Side-chain replacements in a minibinder against a Kitasatospora carrier domain-containing protein

The target is a carrier domain-containing protein from Kitasatospora: MTSPAGPAGPAPADSSSAGFDPDTLRAEIAELLGEDPEDIRDEDDLRDLGLDSMRVMHLVETWRARGARVEFADLADLGTAPTLLAWSAYLTRA

The starting design is an 88-residue minibinder: QSPRELFRRYIKEQFPKLMKILKKNGYDEKYRRIEEAFEKFENGELEEAKEILIKLRKKISKTDNPELKKYFRALFFLFLDFEKFLKQ

This is the structural model for those sequences.
């Protein structure tokens, strides 16, 4: 095992879309919320799980530092519910 | 970066995006009101900026512009959360 790449997995940063798959995001968001990753389903409304503006701003900072094209308004406005699946699709968009 | 600085930076980022959308779509009055709110915000006049945004919320809700609604909602929620943070 090399030095961990972060909380979820060892090698997510080697390509432009690596690190934004749903399982990696699940682990990252679970850690942020203090939840078990298995308790976060792909289509759960993340606001109902405690994700607020402060936490979204920090995720935007983290994900931009990792090379993502991301805006606060886009994460906060994925229809009526921000979900892991919607965010993964957004972050990996061409 | 402190939470206060993070809120201020994110709120500051939304104003020009909204202004661009309003200008592109010919919403001249709403553009001027957002400009005024931005000036108030930058001068630390948060209650005055909030009053402008509350009045604009009613007008923007009547539009059929999803992009405008998205960016306004983002600004408004950040502004309300910032106000809540400052009152703690």
């Amino acid at each position: 095992m090399t030095s961990p790449a972060g909380p979820a997995g060892p090698a997510p940063a080697d390509s432009s879309s690596a690190g934004f798959d749903p399982d990696t995001l699940r682990a990252e968001i679970a850690e942020l919320l203090g939840e078990d990753p298995e308790d976060i389903r792909d289509e759960d409304d993340l606001r109902d799980l405690g994700l607020d503006s402060m936490r979204v701003m920090h995720l935007v900072e983290t994900w931009r530092a990792r090379g993502a094209r991301v805006e606060f308004a886009d994460l906060a406005d994925l229809g009526t519910a921000p979900t892991l699946l919607a965010w993964s699709a957004y972050l990996t968009r061409a | 970066q402190s939470p206060r600085e993070l809120f201020r930076r994110y709120i500051k980022e939304q104003f020009p995006k909204l202004m661009k959308i309003l200008k592109k779509n010919g919403y001249d009055e709403k553009y001027r009101r957002i400009e005024e709110a931005f000036e108030k915000f930058e001068n630390g006049e948060l209650e005055e900026a909030k009053e402008i945004l509350i009045k604009l919320r009613k007008k923007i809700s009547k539009t059929d512009n999803p992009e405008l609604k998205k960016y306004f909602r983002a600004l408004f929620f950040l502004f309300l959360d910032f106000e809540k943070f400052l009152k703690q």

The site spans a helical stretch of the target from Ser53 to Arg64 and a neighboring segment from Glu71 to Thr80. Target Met54, Met57, Val60, Phe72 and Ala73 offer nonpolar surface, while target Glu61, Glu71, Asp74 and Asp77 supply negative charge. The binder meets them with its first and fourth helices. All structures and changes in binding described here are computed, with nothing measured at the bench.

Each round modifies the running best, initially the starting design. Target residues are labeled as such, and all others belong to the binder.

1. Glutamate in place of Leu6 and lysine in place of Tyr10 make predicted binding much weaker. In the starting design, these first-helix residues both lie against target Met57 and Glu61, and Tyr10 also reaches target Val60 and Phe72. The variant has no reliable modelled pose. Putting charges on this largely nonpolar surface is probably costly, though the two effects cannot be separated.

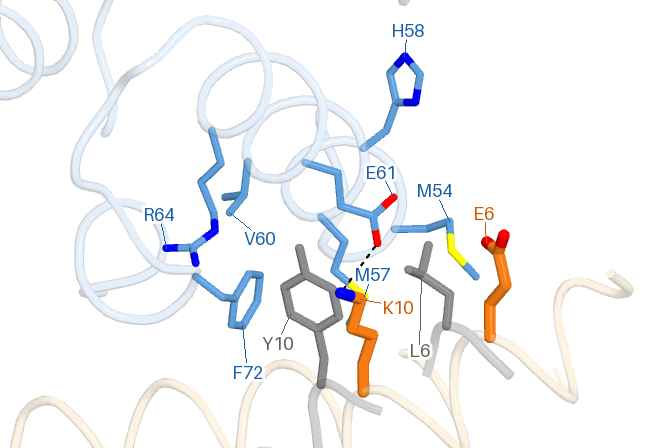
Glutamate in place of Leu6 and lysine in place of Tyr10, with old side chains gray, new ones orange and target residues, including Met57, Glu61 and Phe72, blue. The close-ups each come from a single predicted structure, whose polar contacts are dashed; the text follows the consensus of the predictions, so the two can differ.

2. With aspartate in place of Glu13, predicted binding is about the same. Neither acid makes a lasting target contact from this first-helix position, which may explain why the shorter one is tolerated. Elsewhere, the salt bridge from Arg73 to target Asp77 disappears at no evident cost. The replacement is not kept.

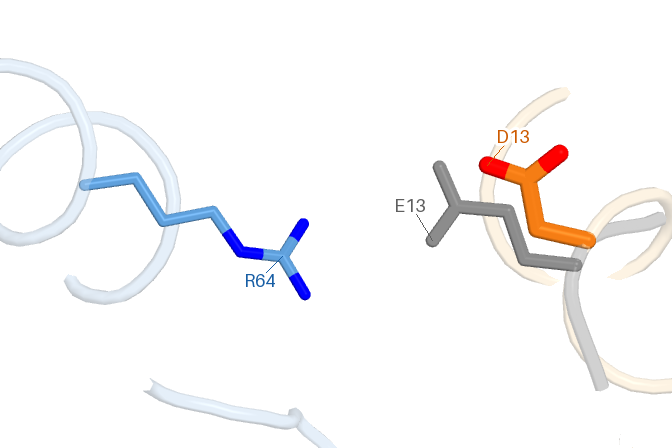
Aspartate in place of Glu13, shown with target Arg64.

3. Tyrosine in place of Ala74 leaves predicted binding far weaker. The alanine, on the fourth helix, fits its methyl group against target Phe72 and Ala73. The variant cannot be placed on the target with confidence, but a likely explanation is that a large ring has no room where the two proteins approach so closely.

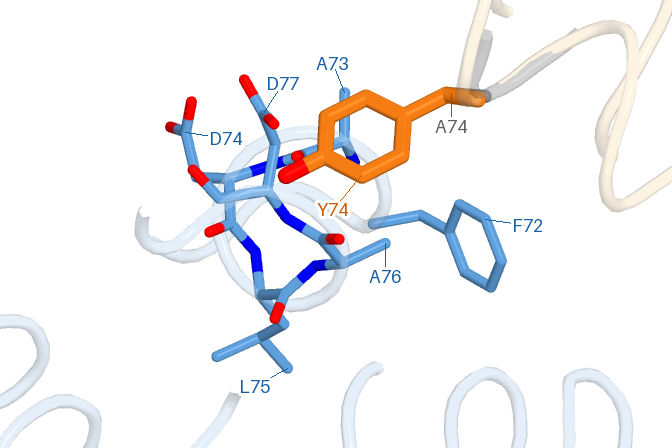
Tyrosine in place of Ala74, with the variant laid onto the earlier pose beside target residues Phe72 through Asp77.

4. This round puts threonine in place of Leu6 and isoleucine in place of Phe7, and predicted binding is much weaker. Both original residues touch target Met57, with Phe7 also covering target Met54. No dependable pose emerges for the variant. The new side chains branch next to the backbone and may lack the reach of the old ones, though either could be responsible.

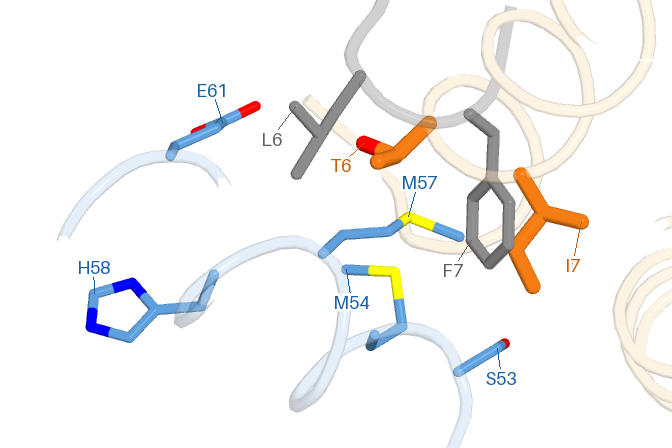
Threonine in place of Leu6 and isoleucine in place of Phe7, near target Met54, Met57, His58 and Glu61.

5. Tyrosine in place of Phe7 gives stronger predicted binding. The ring still rests on target Met54 and Met57, and the residue now forms a hydrogen bond with target Ser53. The added hydroxyl plausibly supplies a polar anchor without sacrificing packing. Phe77 also gains contacts with target Ser53, Phe72 and Ala76. This design becomes the running best.

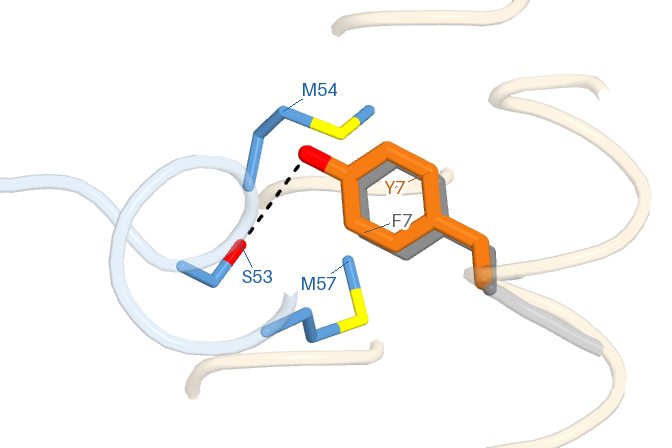
Tyrosine in place of Phe7, with target Ser53, Met54 and Met57.

6. With asparagine in place of Arg73 and isoleucine in place of Phe77, predicted binding is stronger. On the fourth helix, Arg73 pairs with target Asp77, while Phe77 touches target Asp52, Ser53, Phe72, Ala76 and Leu78. After the change, Asn73 has no persistent partner and Ile77 only grazes target Ser53, so the contacts do not explain the gain. Both replacements are carried forward with Tyr7.

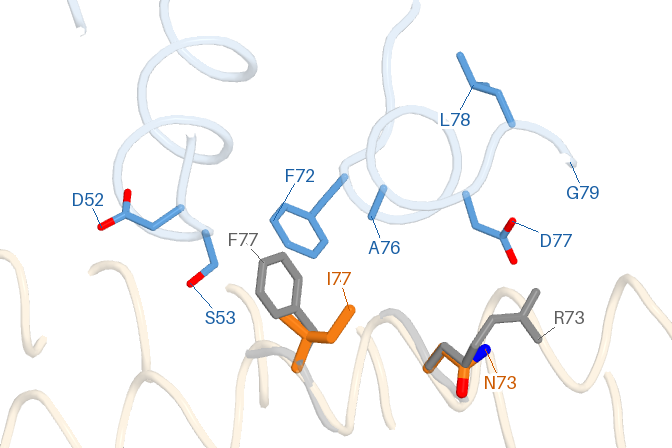
Asparagine in place of Arg73 and isoleucine in place of Phe77, with target residues including Ser53, Phe72, Asp77 and Leu78.

7. Isoleucine in place of Lys17, together with glycine in place of Ala74, weakens predicted binding. Lys17, on the first helix, forms a salt bridge with target Glu71, which isoleucine merely brushes. Glycine lacks the methyl group that meets target Phe72 and Ala73 and hardly reaches them; it also tends to destabilize helices. Either replacement could account for the result, and neither is kept.

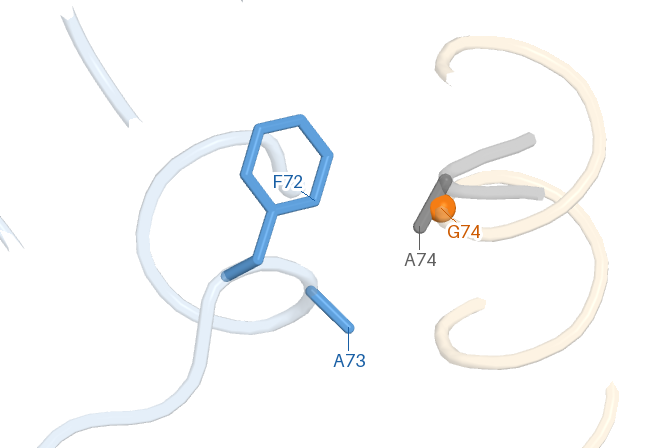
Glycine in place of Ala74, opposite target Phe72 and Ala73.

8. Aspartate goes in place of Lys70, and predicted binding becomes far weaker. From the fourth helix, the lysine forms a salt bridge with target Asp74 and lies along target Ala73 and Asp77. Aspartate loses the bridge and brings its own negative charge close to target Asp77. Exchanging attraction for repulsion at this acidic patch is the probable cause.

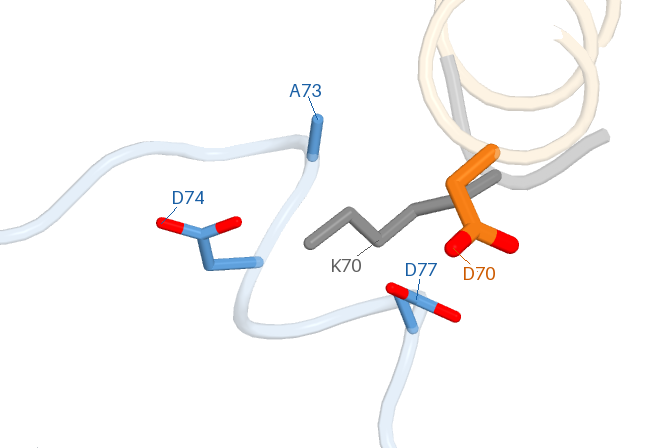
Aspartate in place of Lys70, with target Ala73, Asp74 and Asp77.

9. Serine in place of Tyr7 makes predicted binding much weaker. The hydrogen bond to target Ser53 and the packing on target Met54 vanish, leaving only a glancing contact with target Met57. A hydroxyl alone is apparently not enough: the ring seems necessary both to cover the methionines and to carry that hydroxyl out to its partner.

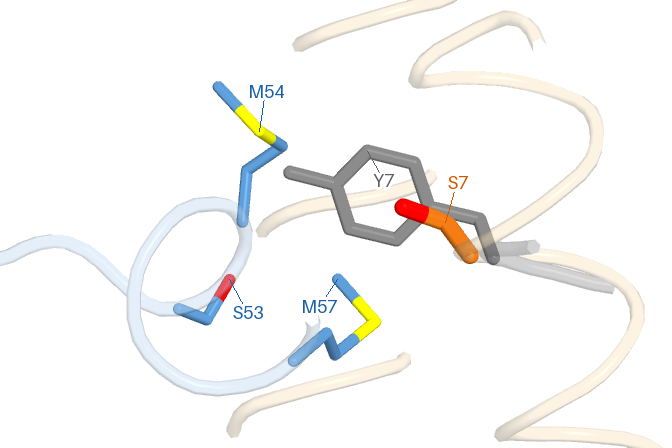
Serine in place of Tyr7, beside target Ser53, Met54 and Met57.

10. Asparagine in place of Leu6 is paired with threonine in place of Leu78, and predicted binding is far weaker. Leu6 contacts target Met57, His58 and Glu61, whereas asparagine just skims target Met54. On the fourth helix, position 78 keeps target Met57 but trades target Phe72 for target Ser53. Tyr7 also loses its hydrogen bond. Together, these more polar side chains appear to unsettle the central packing.

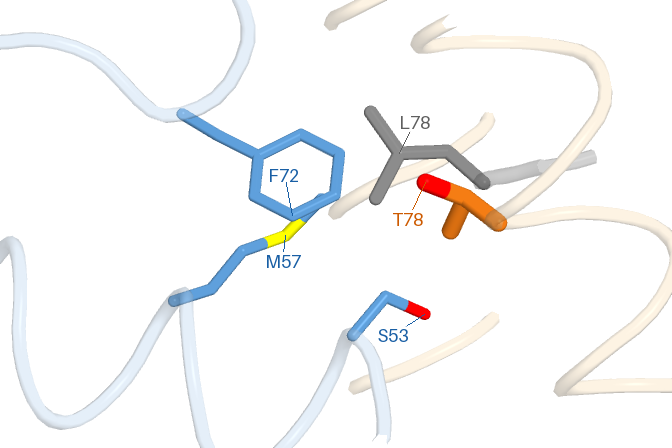
Threonine in place of Leu78, with target Ser53, Met57 and Phe72.

11. Histidine in place of Arg9 and glutamate in place of Tyr10 yield weaker predicted binding. Target Glu61 loses both its salt bridge with Arg9 and its hydrogen bond with Tyr10. His9 finds no regular partner, while Glu10 still touches target Met57 and Phe72 but no longer target Val60. A carboxylate probably suits these nonpolar neighbors poorly, although its share of the loss is unknown.

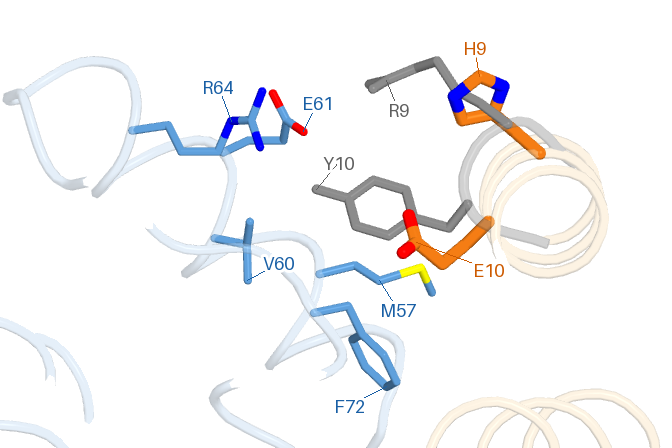
Histidine in place of Arg9 and glutamate in place of Tyr10, with target Met57, Val60, Glu61, Arg64 and Phe72.

12. With lysine in place of Leu6, predicted binding is much weaker. The lysine lies against target Met54 and gives up the leucine's contacts with target Met57, His58 and Glu61. The disturbance spreads, as Tyr7 loses target Ser53 and Met57, and Tyr10 loses target Val60. This single replacement suggests that a well-fitting nonpolar side chain here helps seat its neighbors, consistent with rounds 1, 4 and 10.

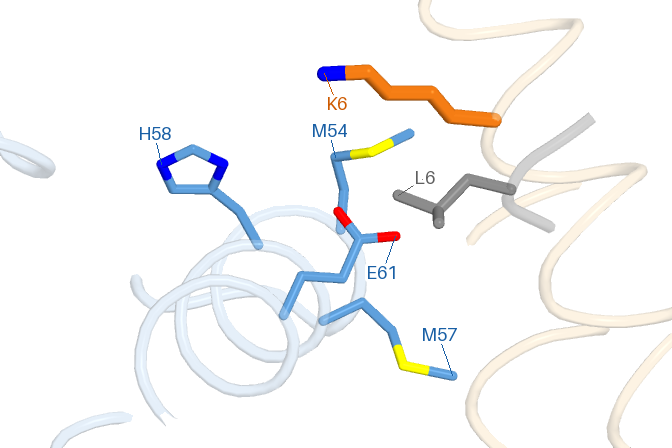
Lysine in place of Leu6, near target Met54, Met57, His58 and Glu61.

13. Phenylalanine in place of Tyr10 and arginine in place of Pro66 strengthen predicted binding. Phe10 gives up the hydrogen bond to target Glu61 but preserves the ring's packing against target Met57, Val60, Glu61 and Phe72. On the fourth helix, where proline has no stable contact, Arg66 forms a salt bridge with target Asp77. Glu13 also pairs with target Arg64, though it now sits near the like-charged target Glu71. The new bridges may help, but neither replacement can be credited alone. Both enter the running best.

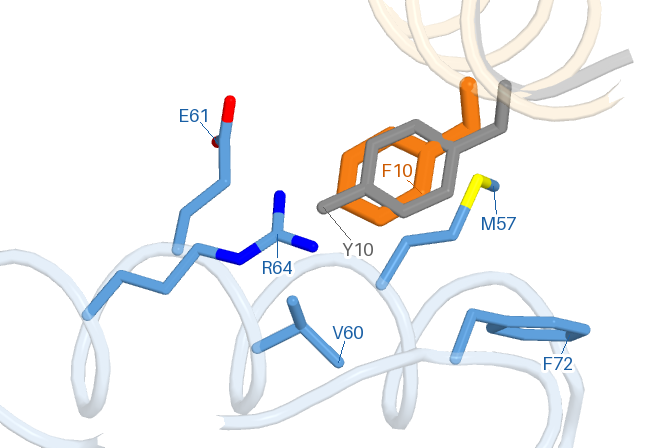
Phenylalanine in place of Tyr10, among target Met57, Val60, Glu61, Arg64 and Phe72.

14. This round tries leucine in place of Phe10 and alanine in place of Glu13, and predicted binding is far weaker. Of the ring's partners, leucine retains only target Met57, and alanine cannot form the bridge to target Arg64. The binder shifts on the target, with Leu6 and Tyr7 both losing target Met57. Position 10 may need the breadth of an aromatic ring, although the lost bridge could also contribute.

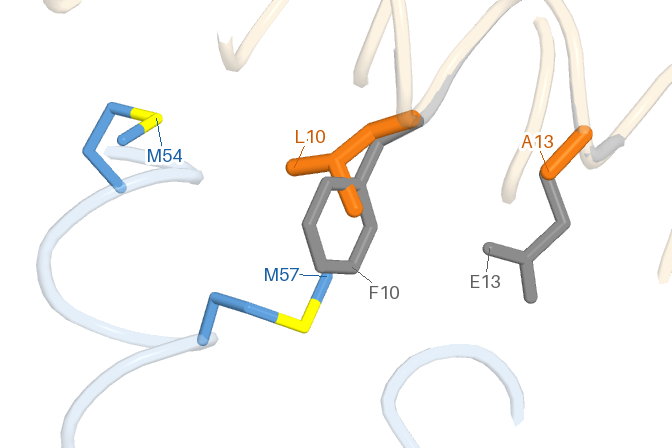
Leucine in place of Phe10 and alanine in place of Glu13, with the old binder laid onto the new pose near target Met54 and Met57.

15. Lysine in place of Glu35 and isoleucine in place of Leu53 leave predicted binding essentially unchanged. These positions, on the second and third helices, do not engage the target before or after, which is probably why even a charge reversal has little effect. The running best stays as it is.

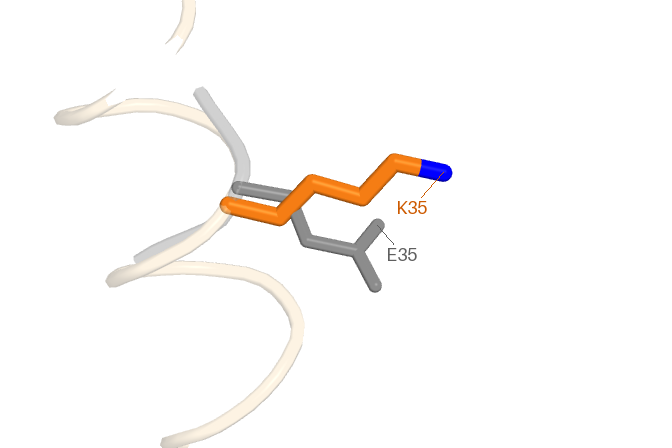
Lysine in place of Glu35, with no target residue near enough to draw.

16. With lysine in place of Arg9 and alanine in place of Lys24, predicted binding holds about level. Lys9 preserves the salt bridge to target Glu61, suggesting that either positive side chain serves. Position 24, farther along the first helix, has no consistent target contact in either form. Neither replacement is retained.

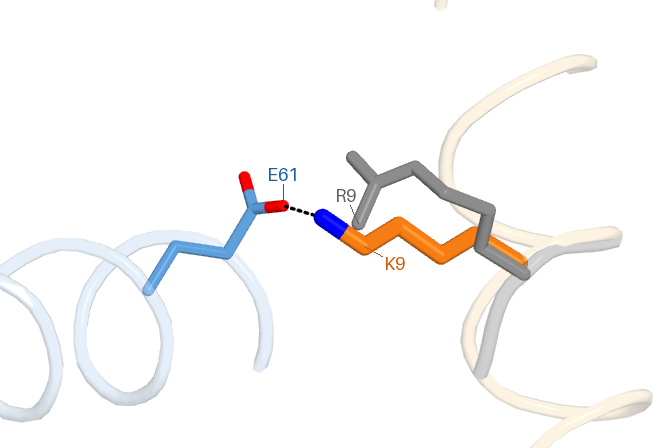
Lysine in place of Arg9, with target Glu61.

17. Leucine in place of Tyr27 and tyrosine in place of Phe76 make little difference to predicted binding, and are not kept. Neither position holds a target contact in either design. Position 27 is on the second helix, while position 76 is on the fourth, a reminder that even an interface helix has residues that sit outside the interface.

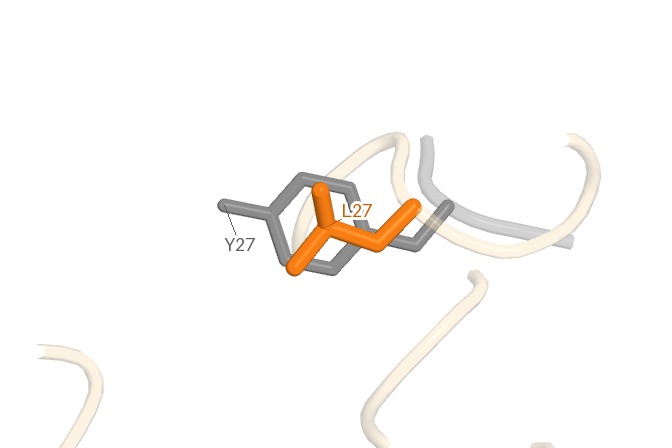
Leucine in place of Tyr27, with no target residue within drawing range.

18. Phenylalanine goes in place of Ala37 and arginine in place of Lys50, and predicted binding is much the same. Old and new side chains at these second- and third-helix positions all lack a steady partner on the target. Elsewhere, Tyr71 gains a hydrogen bond to target Glu71 without apparent benefit. The pair is not carried forward.

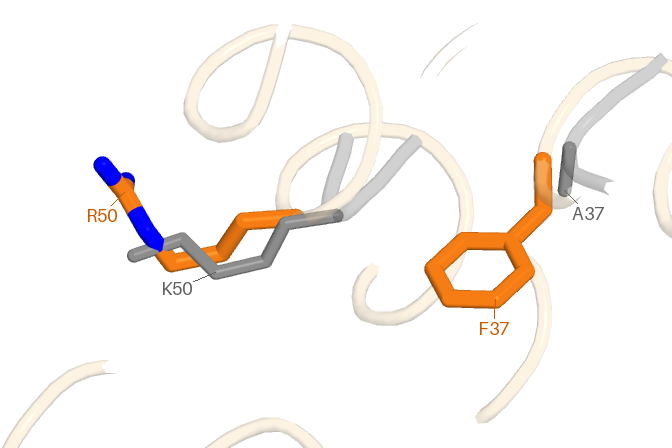
Phenylalanine in place of Ala37 and arginine in place of Lys50, with no target residue close enough to show.

The best design overall comes from round 13 and differs from the start by Tyr7, Phe10, Arg66, Asn73 and Ile77. Its interface is modelled with confidence, and its predicted binding is far stronger than that of the starting design.

Its sequence is: QSPRELYRRFIKEQFPKLMKILKKNGYDEKYRRIEEAFEKFENGELEEAKEILIKLRKKISKTDNRELKKYFNALFILFLDFEKFLKQ

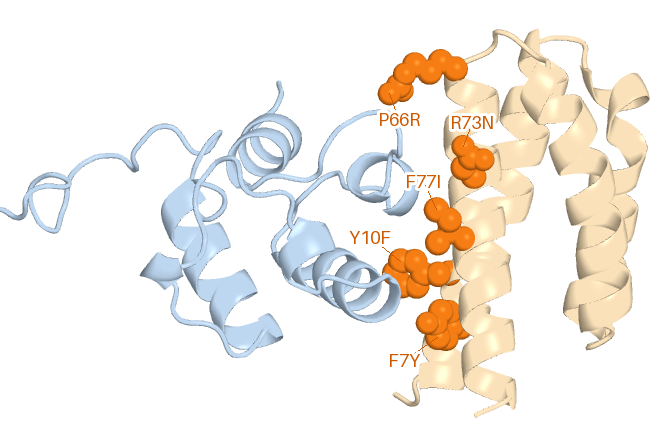
The whole final complex, with the target pale blue, the binder pale orange and the side chains that differ from the start as orange spheres.

Against this target, the predictions favor a nonpolar core built around target Met57 and Phe72. On the first helix, that means leucine at position 6 and aromatic rings at 7 and 10. Tyrosine is preferred at 7, where it also reaches target Ser53, while the hydroxyl at 10 appears dispensable. On the fourth helix, Ala74 and Leu78 complete the core, although Leu78, like position 10, is only ever changed alongside another residue. Asn73 and Ile77 rest against target Leu78 in the final model, but their individual value is unresolved.

Around that core, the predictions favor positive side chains facing the target's acids. The clearest case is Lys70 with target Asp74. The models also pair arginine or lysine at 9 with target Glu61, Lys17 with target Glu71, and Arg66 with target Asp77, while Glu13 meets the positive target Arg64.

The predictions argue most directly against lysine at 6, a small side chain at 7, a negative charge at 70 and a bulky ring at 74. Paired replacements also counsel against other polar residues at 6, nonaromatic residues at 10, glycine at 74 and threonine at 78.